# Nanobody variants against the LexA repressor

This site on the LexA repressor is made mostly of loops, with a few strand residues, and it mixes acidic and polar groups with aromatic and aliphatic side chains. A binder has to cover the greasy parts without leaving buried polar groups unpaired. All structures and binding outcomes here are computed rather than measured.

Target sequence: MSELLNDKQKRVLDFLRRRSQSGIPPTVREICRETGIKSTSSVHAVLLKLNQMGYISKDDKASRSIRLEGAVTAESVPVLGVVTAGIPILAVENIEEYIPVEMSLARDKELFALRVRGDSMIDAAILDGDYVICEQTEWVRSGEIVVALMEDEATVKRYVNRDGVIALMPENDAYEPIYPESLQILGRVVALYRKM

Starting nanobody (VHH): EVQLVESGGGLVKPGGSLRLSCAASGFTISSKITAWFRQAPGKEREFVSAISRSGSPLYADSVKGRFTISRDNAKNSLYLQMNSLRAEDTAVYYCAAPTNTGGADVTESNFGYWGQGTLVTVSS

Backbone model:
């Protein structure tokens, strides 16, 4: 049977659980501030007890090593600007910035992001200014939302293959389907990142 | 004329291995994606694995870590190494190639060229 946590232990553990969603381990000072425990020595004592009880672990080699058991760390996903045929999509010169995502999303995948321009995908809840988080892959199935390079620009559309006829479908009735003569799939959309 | 001819099927015990081959003629094996599908009795045909023109593999979740797709450009052939076989892998296995040369689309309807199939039975 597990021991009951006291009030300070519960407050610290609850904060660590909330913070673990960001993937960035907190410092002792952050714990003090966010839990209302004024003494760093009190926080150290709580962390020692939580460690002894198996709720957390510490990495001896890093000052920011407090880690919730089962916690997820963040991955930095590159946001790409110009995508040019013949240049690797993740080349350093294409990267404009980075955004954080949970490591579970990045597991066994190479991710990139593009900023959405326009409103052709609004019925899929993809809005102007959103970032689409994409798995870099050449593989596609009908019905997936993909990033495709057509002639001179990348576009986000739903890939549809109807009896061998390929169409890139907008998710907005104001736009017409595109029937490309050629296209290159850069990746498939797996998530959205939206700053409000 | 495009033709795909599978071979290497047979009876194997659970945990065993088989290597399937697909000899292609009428096109260069590396000019298209190529894929393996399978159909168990009474079930819909399902995707197993594909290899891109550049040689990158894709696997269905049910076979990842157990099956390995490869090709030999000199022999114009596609292969599927099947390890740790299970009863649910029992099916007719088909080699397939797409009718067009677009991206690496593994939607079944993109595949217009099919072999006749080779039977794999996994049974104690």
């Amino acid at each position: 049977m597990s021991e009951l946590l006291n009030d300070k232990q519960k407050r610290v553990l609850d904060f660590l659980r909330r913070r673990s969603q960001s993937g960035i381990p907190p410092t002792v000072r952050e714990i003090c501030r966010e839990t209302g425990i004024k003494s760093t020595s009190s926080v150290h004592a709580v962390l020692l007890k939580l460690n002894q009880m198996g709720y957390i672990s510490k990495d001896d080699k890093a000052s920011r090593s407090i880690r919730l058991e089962g916690a997820v760390t963040a991955e930095s996903v590159p946001v790409l600007g110009v995508v040019t045929a013949g240049i690797p999509i993740l080349a350093v010169e294409n990267i404009e910035e980075y955004i954080p995502v949970e490591m579970s999303l990045a597991r066994d995948k190479e991710l990139f992001a593009l900023r959405v321009r326009g409103d052709s995908m609004i019925d899929a809840a993809i809005l102007d200014g959103d970032y689409v988080i994409c798995e870099q892959t050449e593989w596609v199935r009908s019905g997936e939302i993909v990033v495709a390079l057509m002639e001179d620009e990348a576009t986000v559309k739903r890939y549809v293959n109807r009896d061998g006829v390929i169409a890139l479908m907008p998710e907005n009735d104001a736009y017409e389907p595109i029937y490309p003569e050629s296209l290159q799939i850069l990746g498939r959309v797996v998530a959205l990142y939206r700053k409000m | 004329e495009v033709q795909l001819v599978e071979s290497g099927g047979g009876l194997v015990k659970p945990g065993g291995s088989l290597r399937l081959s697909c000899a292609a003629s009428g096109f260069t094996i590396s000019s298209k994606i190529t894929a393996w599908f399978r159909q168990a009795p009474g079930k819909e045909r399902e995707f197993v694995s594909a290899i891109s023109r550049s040689g990158s593999p894709l696997y269905a979740d049910s076979v990842k870590g157990r099956f390995t797709i490869s090709r030999d450009n000199a022999k114009n052939s596609l292969y599927l190494q099947m390890n740790s076989l299970r009863a649910e892998d029992t099916a007719v296995y088909y080699c397939a190639a797409p009718t067009n040369t677009g991206g690496a689309d593994v939607t079944e309807s993109n595949f217009g060229y099919w072999g006749q199939g080779t039977l794999v039975t996994v049974s104690s």

Numbering runs sequentially along each chain, not by an antibody scheme. Mutations are always in the binder. Each candidate is built on and compared with the working design, the best so far, which is initially the starting nanobody.

1. I33->W/T107->Y puts large aromatics into CDR1 and CDR3. The starting nanobody has no reliable pose, so what the old residues touch is unknown. Swap in this pair and the nanobody ends up a weaker predicted binder. Its placement is also uncertain, so contacts cannot explain the loss, and the pair is dropped.

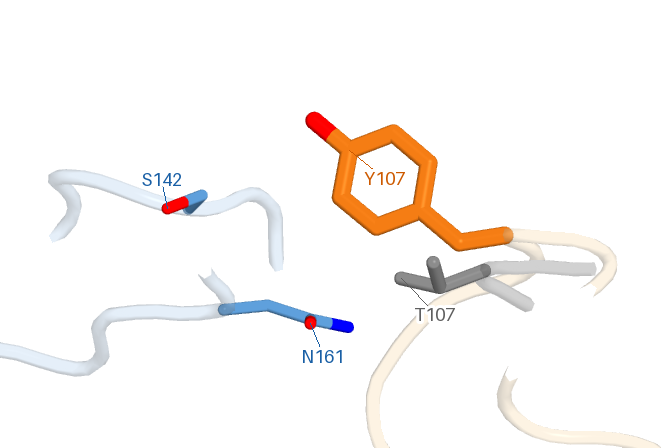
T107->Y near target S142 and N161, with the old binder laid onto the new pose, the old side chain gray, the new one orange and target residues blue. In every panel, a dashed line is a polar contact in that particular model; the text counts only contacts that most of the models share.

2. I33->E/A50->S replaces two nonpolar residues of unknown contacts, in CDR1 and CDR2, with an acid and a small alcohol. The predicted consequence is that binding worsens. No dependable pose emerges to suggest why, and neither mutation is kept.

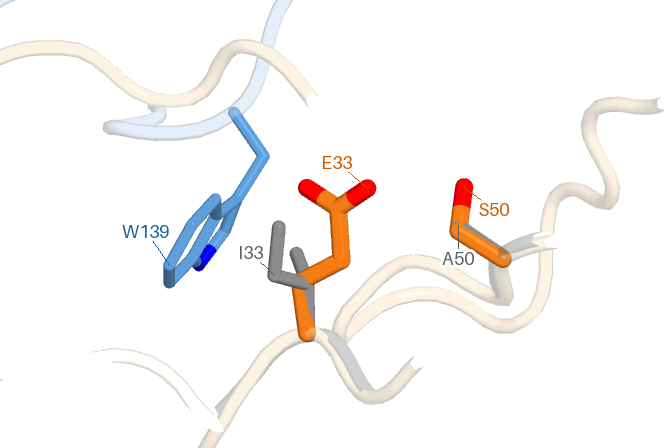
I33->E/A50->S near target W139, with the old binder laid onto the new pose.

3. S52->I/L58->V puts beta-branched side chains at two CDR2 positions with no established partners. For this variant, the computed affinity declines. The binding mode stays unresolved, as does the cause, and the starting design stands.

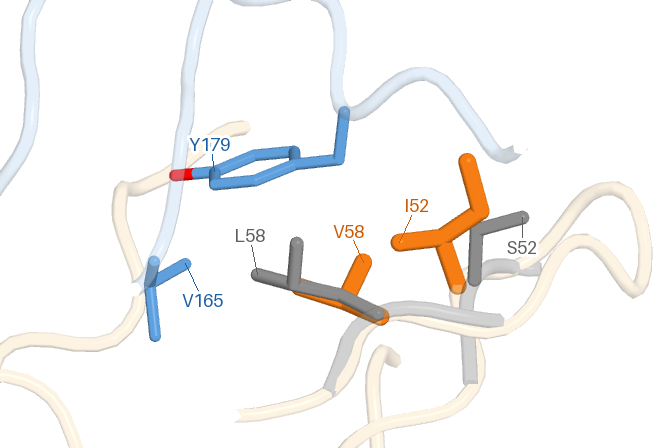
S52->I/L58->V with target V165 and Y179, the old binder overlaid on the new pose.

4. A50->R/V106->L adds a long cation to CDR2 and enlarges an aliphatic residue in CDR3, neither yet placed against the target. The modelled effect is reduced target engagement. There are no trustworthy contacts to interpret, and both mutations are set aside.

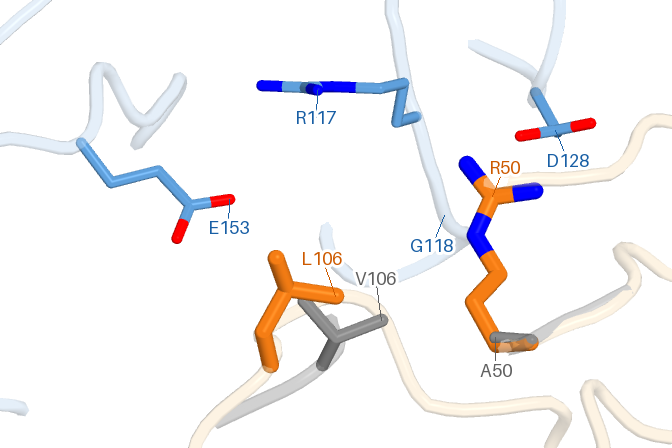
A50->R/V106->L with target R117, G118, D128 and E153, the old binder overlaid on the new pose.

5. D105->S removes a CDR3 carboxylate whose partners in the starting design are unknown. This variant shows reduced predicted binding and is dropped. Its pose is uncertain too, but as a single mutation it suggests that aspartate supplies something serine cannot.

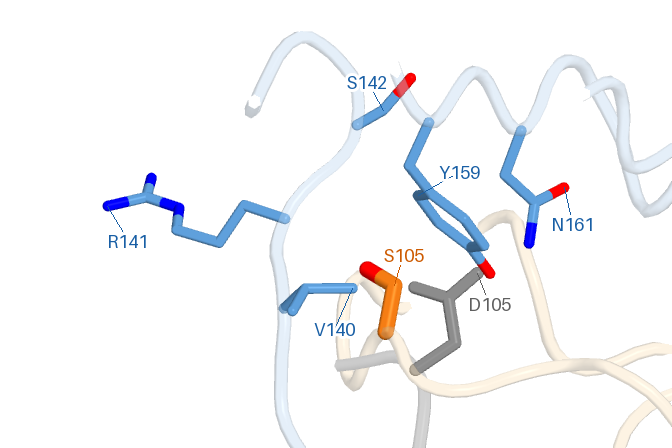
D105->S with target V140, R141, S142, Y159 and N161.

6. G103->A/S109->A puts alanine at two CDR3 positions with no established contacts. Swap these in and the nanobody ends up a far stronger predicted binder, now with a well-defined pose. Binder A109 rests against target D163, while A103 only grazes target Y159 and I166. Such modest contacts suggest that loop shape contributes, perhaps because alanine restricts the backbone more than glycine, though neither mutation can be credited alone. This becomes the working design.

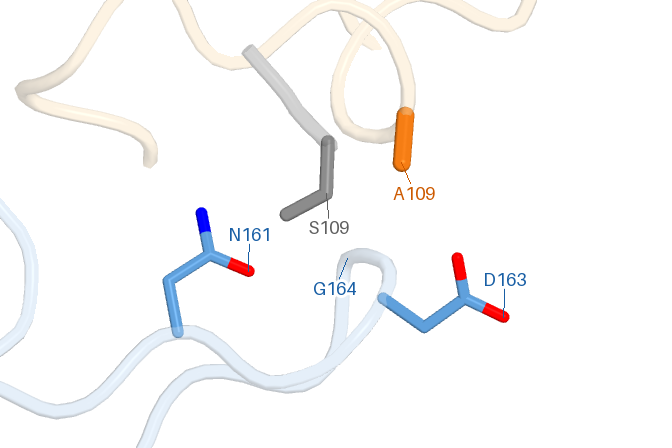
S109->A with target N161, D163 and G164.

7. L58->E/A109->F changes the CDR2 leucine lying against target W139 and the CDR3 alanine against target D163. As a result, predicted binding worsens. E58 still meets W139, and F109 reaches target G164 as well as D163. A carboxylate may suit the indole poorly, or a phenyl ring may be awkward beside an acidic loop. The pair is not kept.

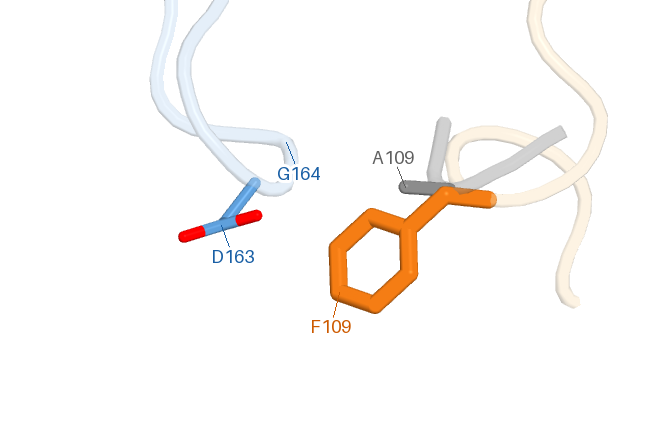
A109->F with target D163 and G164.

8. G102->A adds a methyl group to a CDR3 residue that only brushes target Y159, I166 and L183. For this variant, the predicted affinity improves. A102 nestles against target I166, P180 and S182, so the methyl probably fills a small, partly nonpolar hollow, and it may also steady the loop. The mutation is carried forward.

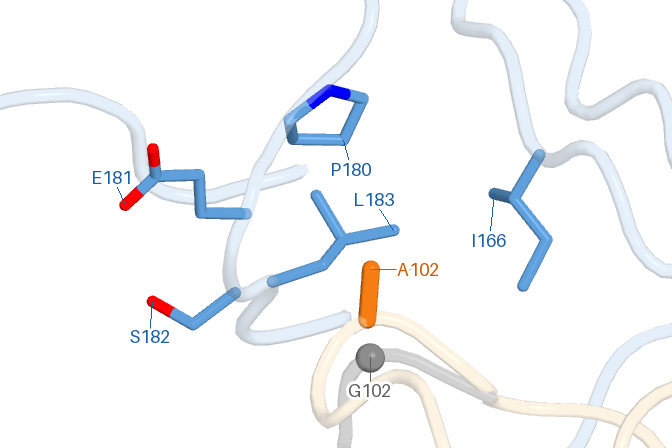
G102->A with target I166, P180, E181, S182 and L183.

9. A50->L/A109->G enlarges the CDR2 alanine against target W139 and trims the CDR3 alanine against target D163. Modelled engagement is sharply reduced. L50 still touches W139, but G109 has no consistent partner, and W139 loses both its hydrogen bond from the binder's S56 backbone and its packing with binder V106. Leucine may push the tryptophan out of place, while glycine may loosen CDR3. Both are discarded.

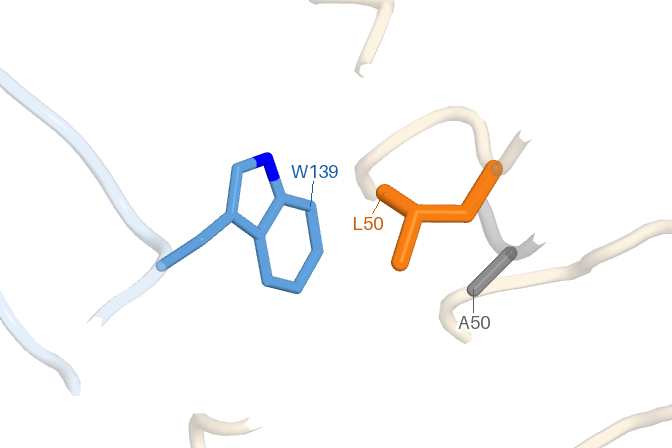
A50->L with target W139.

10. T101->P replaces a CDR3 threonine that hydrogen-bonds to the backbone of target E181. The variant shows essentially unchanged predicted binding. P101 only skims E181, and binder A109 loses its contact with target D163. Proline's rigidity may offset these losses, or the two contacts may be worth little. The working design keeps T101.

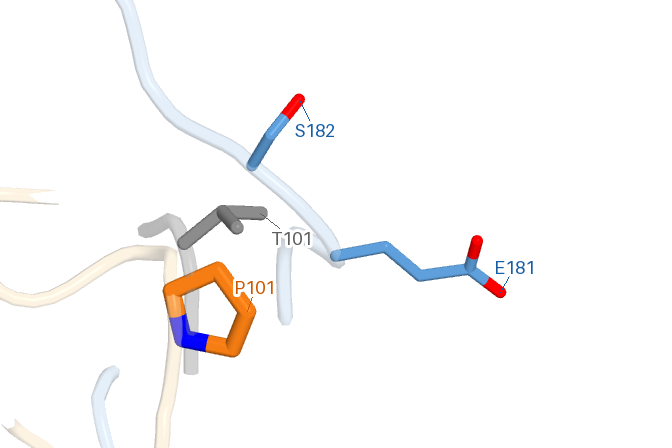
T101->P with target E181 and S182.

11. D105->R reverses the charge of a CDR3 residue that now packs against and hydrogen-bonds to target Y159 and N161. Swap in arginine and the nanobody ends up a far weaker predicted binder, with no reliable pose. A short hydrogen-bond acceptor probably suits these partners in a way that a long cationic donor cannot. A need for the carboxylate would also fit the loss with serine in candidate 5. D105 stays.

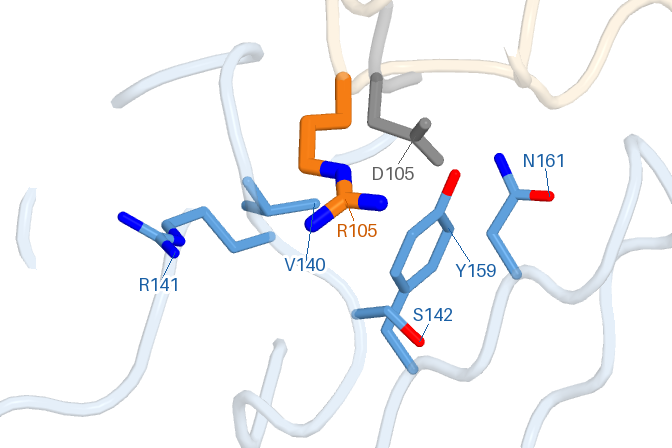
D105->R with target V140, R141, S142, Y159 and N161.

12. P98->D/T107->D adds two acids to CDR3, where P98 has no stable target contact and T107 lightly touches target N161. The computed consequence is that binding improves. D98 likewise has no steady partner, D107 still only grazes N161, and binder S52 loses its packing against target E138. The contacts do not explain the gain, which might come from loop conformation. Both mutations join the working design.

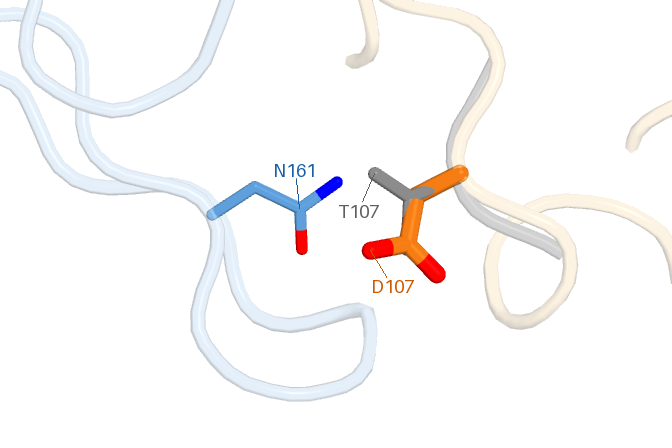
T107->D with target N161.

13. L58->V shortens the CDR2 side chain that lies against target W139. For this variant, the expected affinity holds about steady. V58 maintains the contact, suggesting that a smaller aliphatic group is enough on this side of the tryptophan. The working design retains L58.

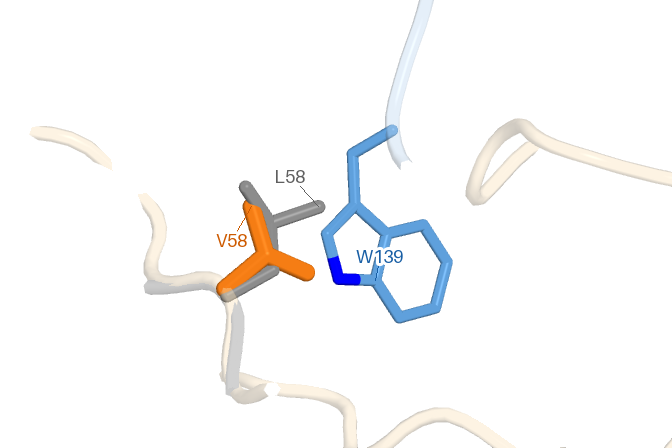
L58->V with target W139.

14. L58->D/A102->G replaces that leucine beside target W139 and removes the CDR3 methyl seated against target I166, P180 and S182. The effect is reduced engagement in the prediction. D58 still contacts W139, but G102 makes only glancing contacts, although binder A103 now leans on I166. Losing the methyl is a plausible cost given candidate 8, and an acid beside the indole may add to it. Neither mutation is kept.

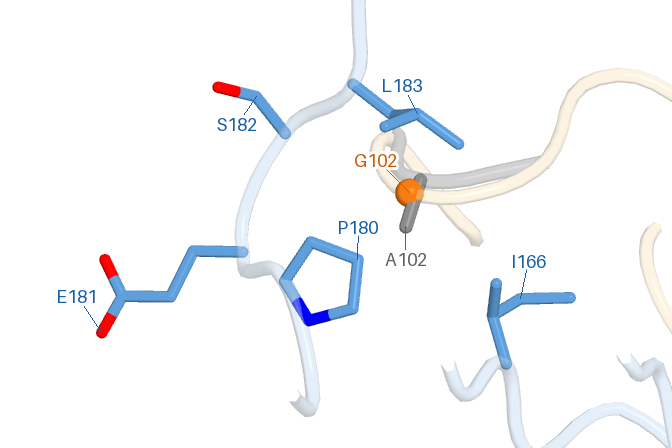
A102->G with target I166, P180, E181, S182 and L183.

15. I51->Y puts an aromatic ring at a CDR2 position in marginal contact with target W139. The variant shows about the same predicted binding. Y51 is just as peripheral, so this side chain probably contributes little to the interface. I51 stays.

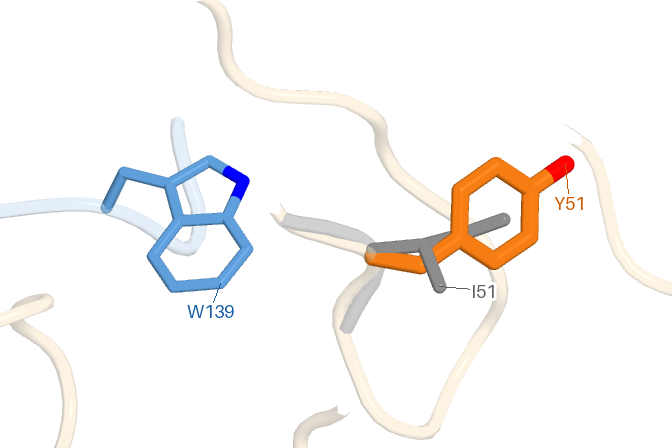
I51->Y with target W139.

16. N100->Y replaces a CDR3 asparagine that hydrogen-bonds to the backbone of target G164. Swap in tyrosine and the nanobody ends up a weaker predicted binder. Y100 lies against G164 without that bond, and binder T101 loses its packing with target S182. Ring contact seems a poor substitute for a well-placed amide, and N100 is retained.

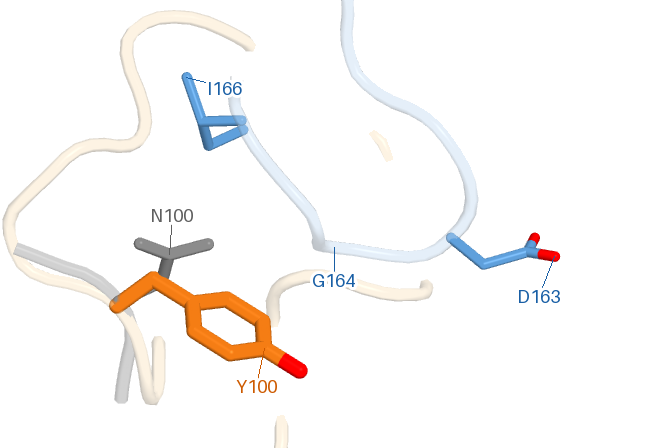
N100->Y with target D163, G164 and I166.

The best design overall is candidate 12, which carries P98->D/G102->A/G103->A/T107->D/S109->A. It has a confidently modelled interface and is predicted to bind far better than the start.

Final sequence: EVQLVESGGGLVKPGGSLRLSCAASGFTISSKITAWFRQAPGKEREFVSAISRSGSPLYADSVKGRFTISRDNAKNSLYLQMNSLRAEDTAVYYCAADTNTAAADVDEANFGYWGQGTLVTVSS

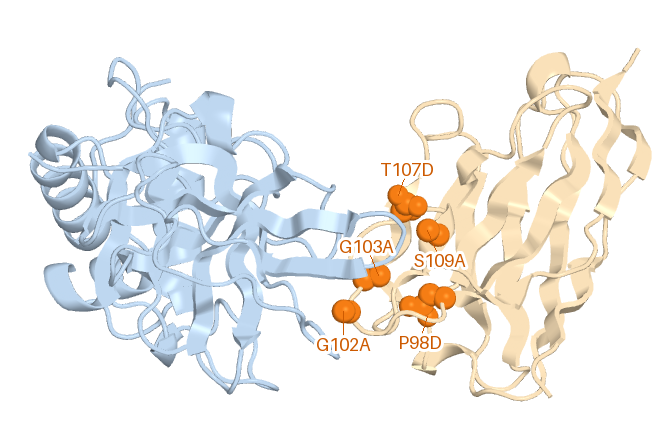
The whole final complex, with the target pale blue, the binder pale orange and side chains that differ from the start as orange spheres.

The predictions favor a binder that surrounds target W139 with small or medium aliphatic side chains, here I33, A50, L58 and V106. The binder's S56 backbone hydrogen-bonds to that tryptophan, while S52 and S54 bond to target E138. Valine serves as well as leucine at binder position 58, and position 51 tolerates tyrosine. Bulk at 50 and acids at 58 look unfavorable, though each appears only alongside another mutation.

In CDR3, the predictions favor short polar side chains at the hydrogen-bonding positions: D105 for target Y159 and N161, and N100 for the target's G164 backbone. Alanine is preferred to glycine at 102, against target I166, P180 and S182. Binder A104, whose backbone bonds to target V140 and Y159, and N110, which bonds to target N161, extend this network but are never varied. Alanines at 103 and 109 and aspartates at 98 and 107 are favored as pairs. The clearest things to avoid are serine or arginine at 105, tyrosine at 100 and glycine at 102.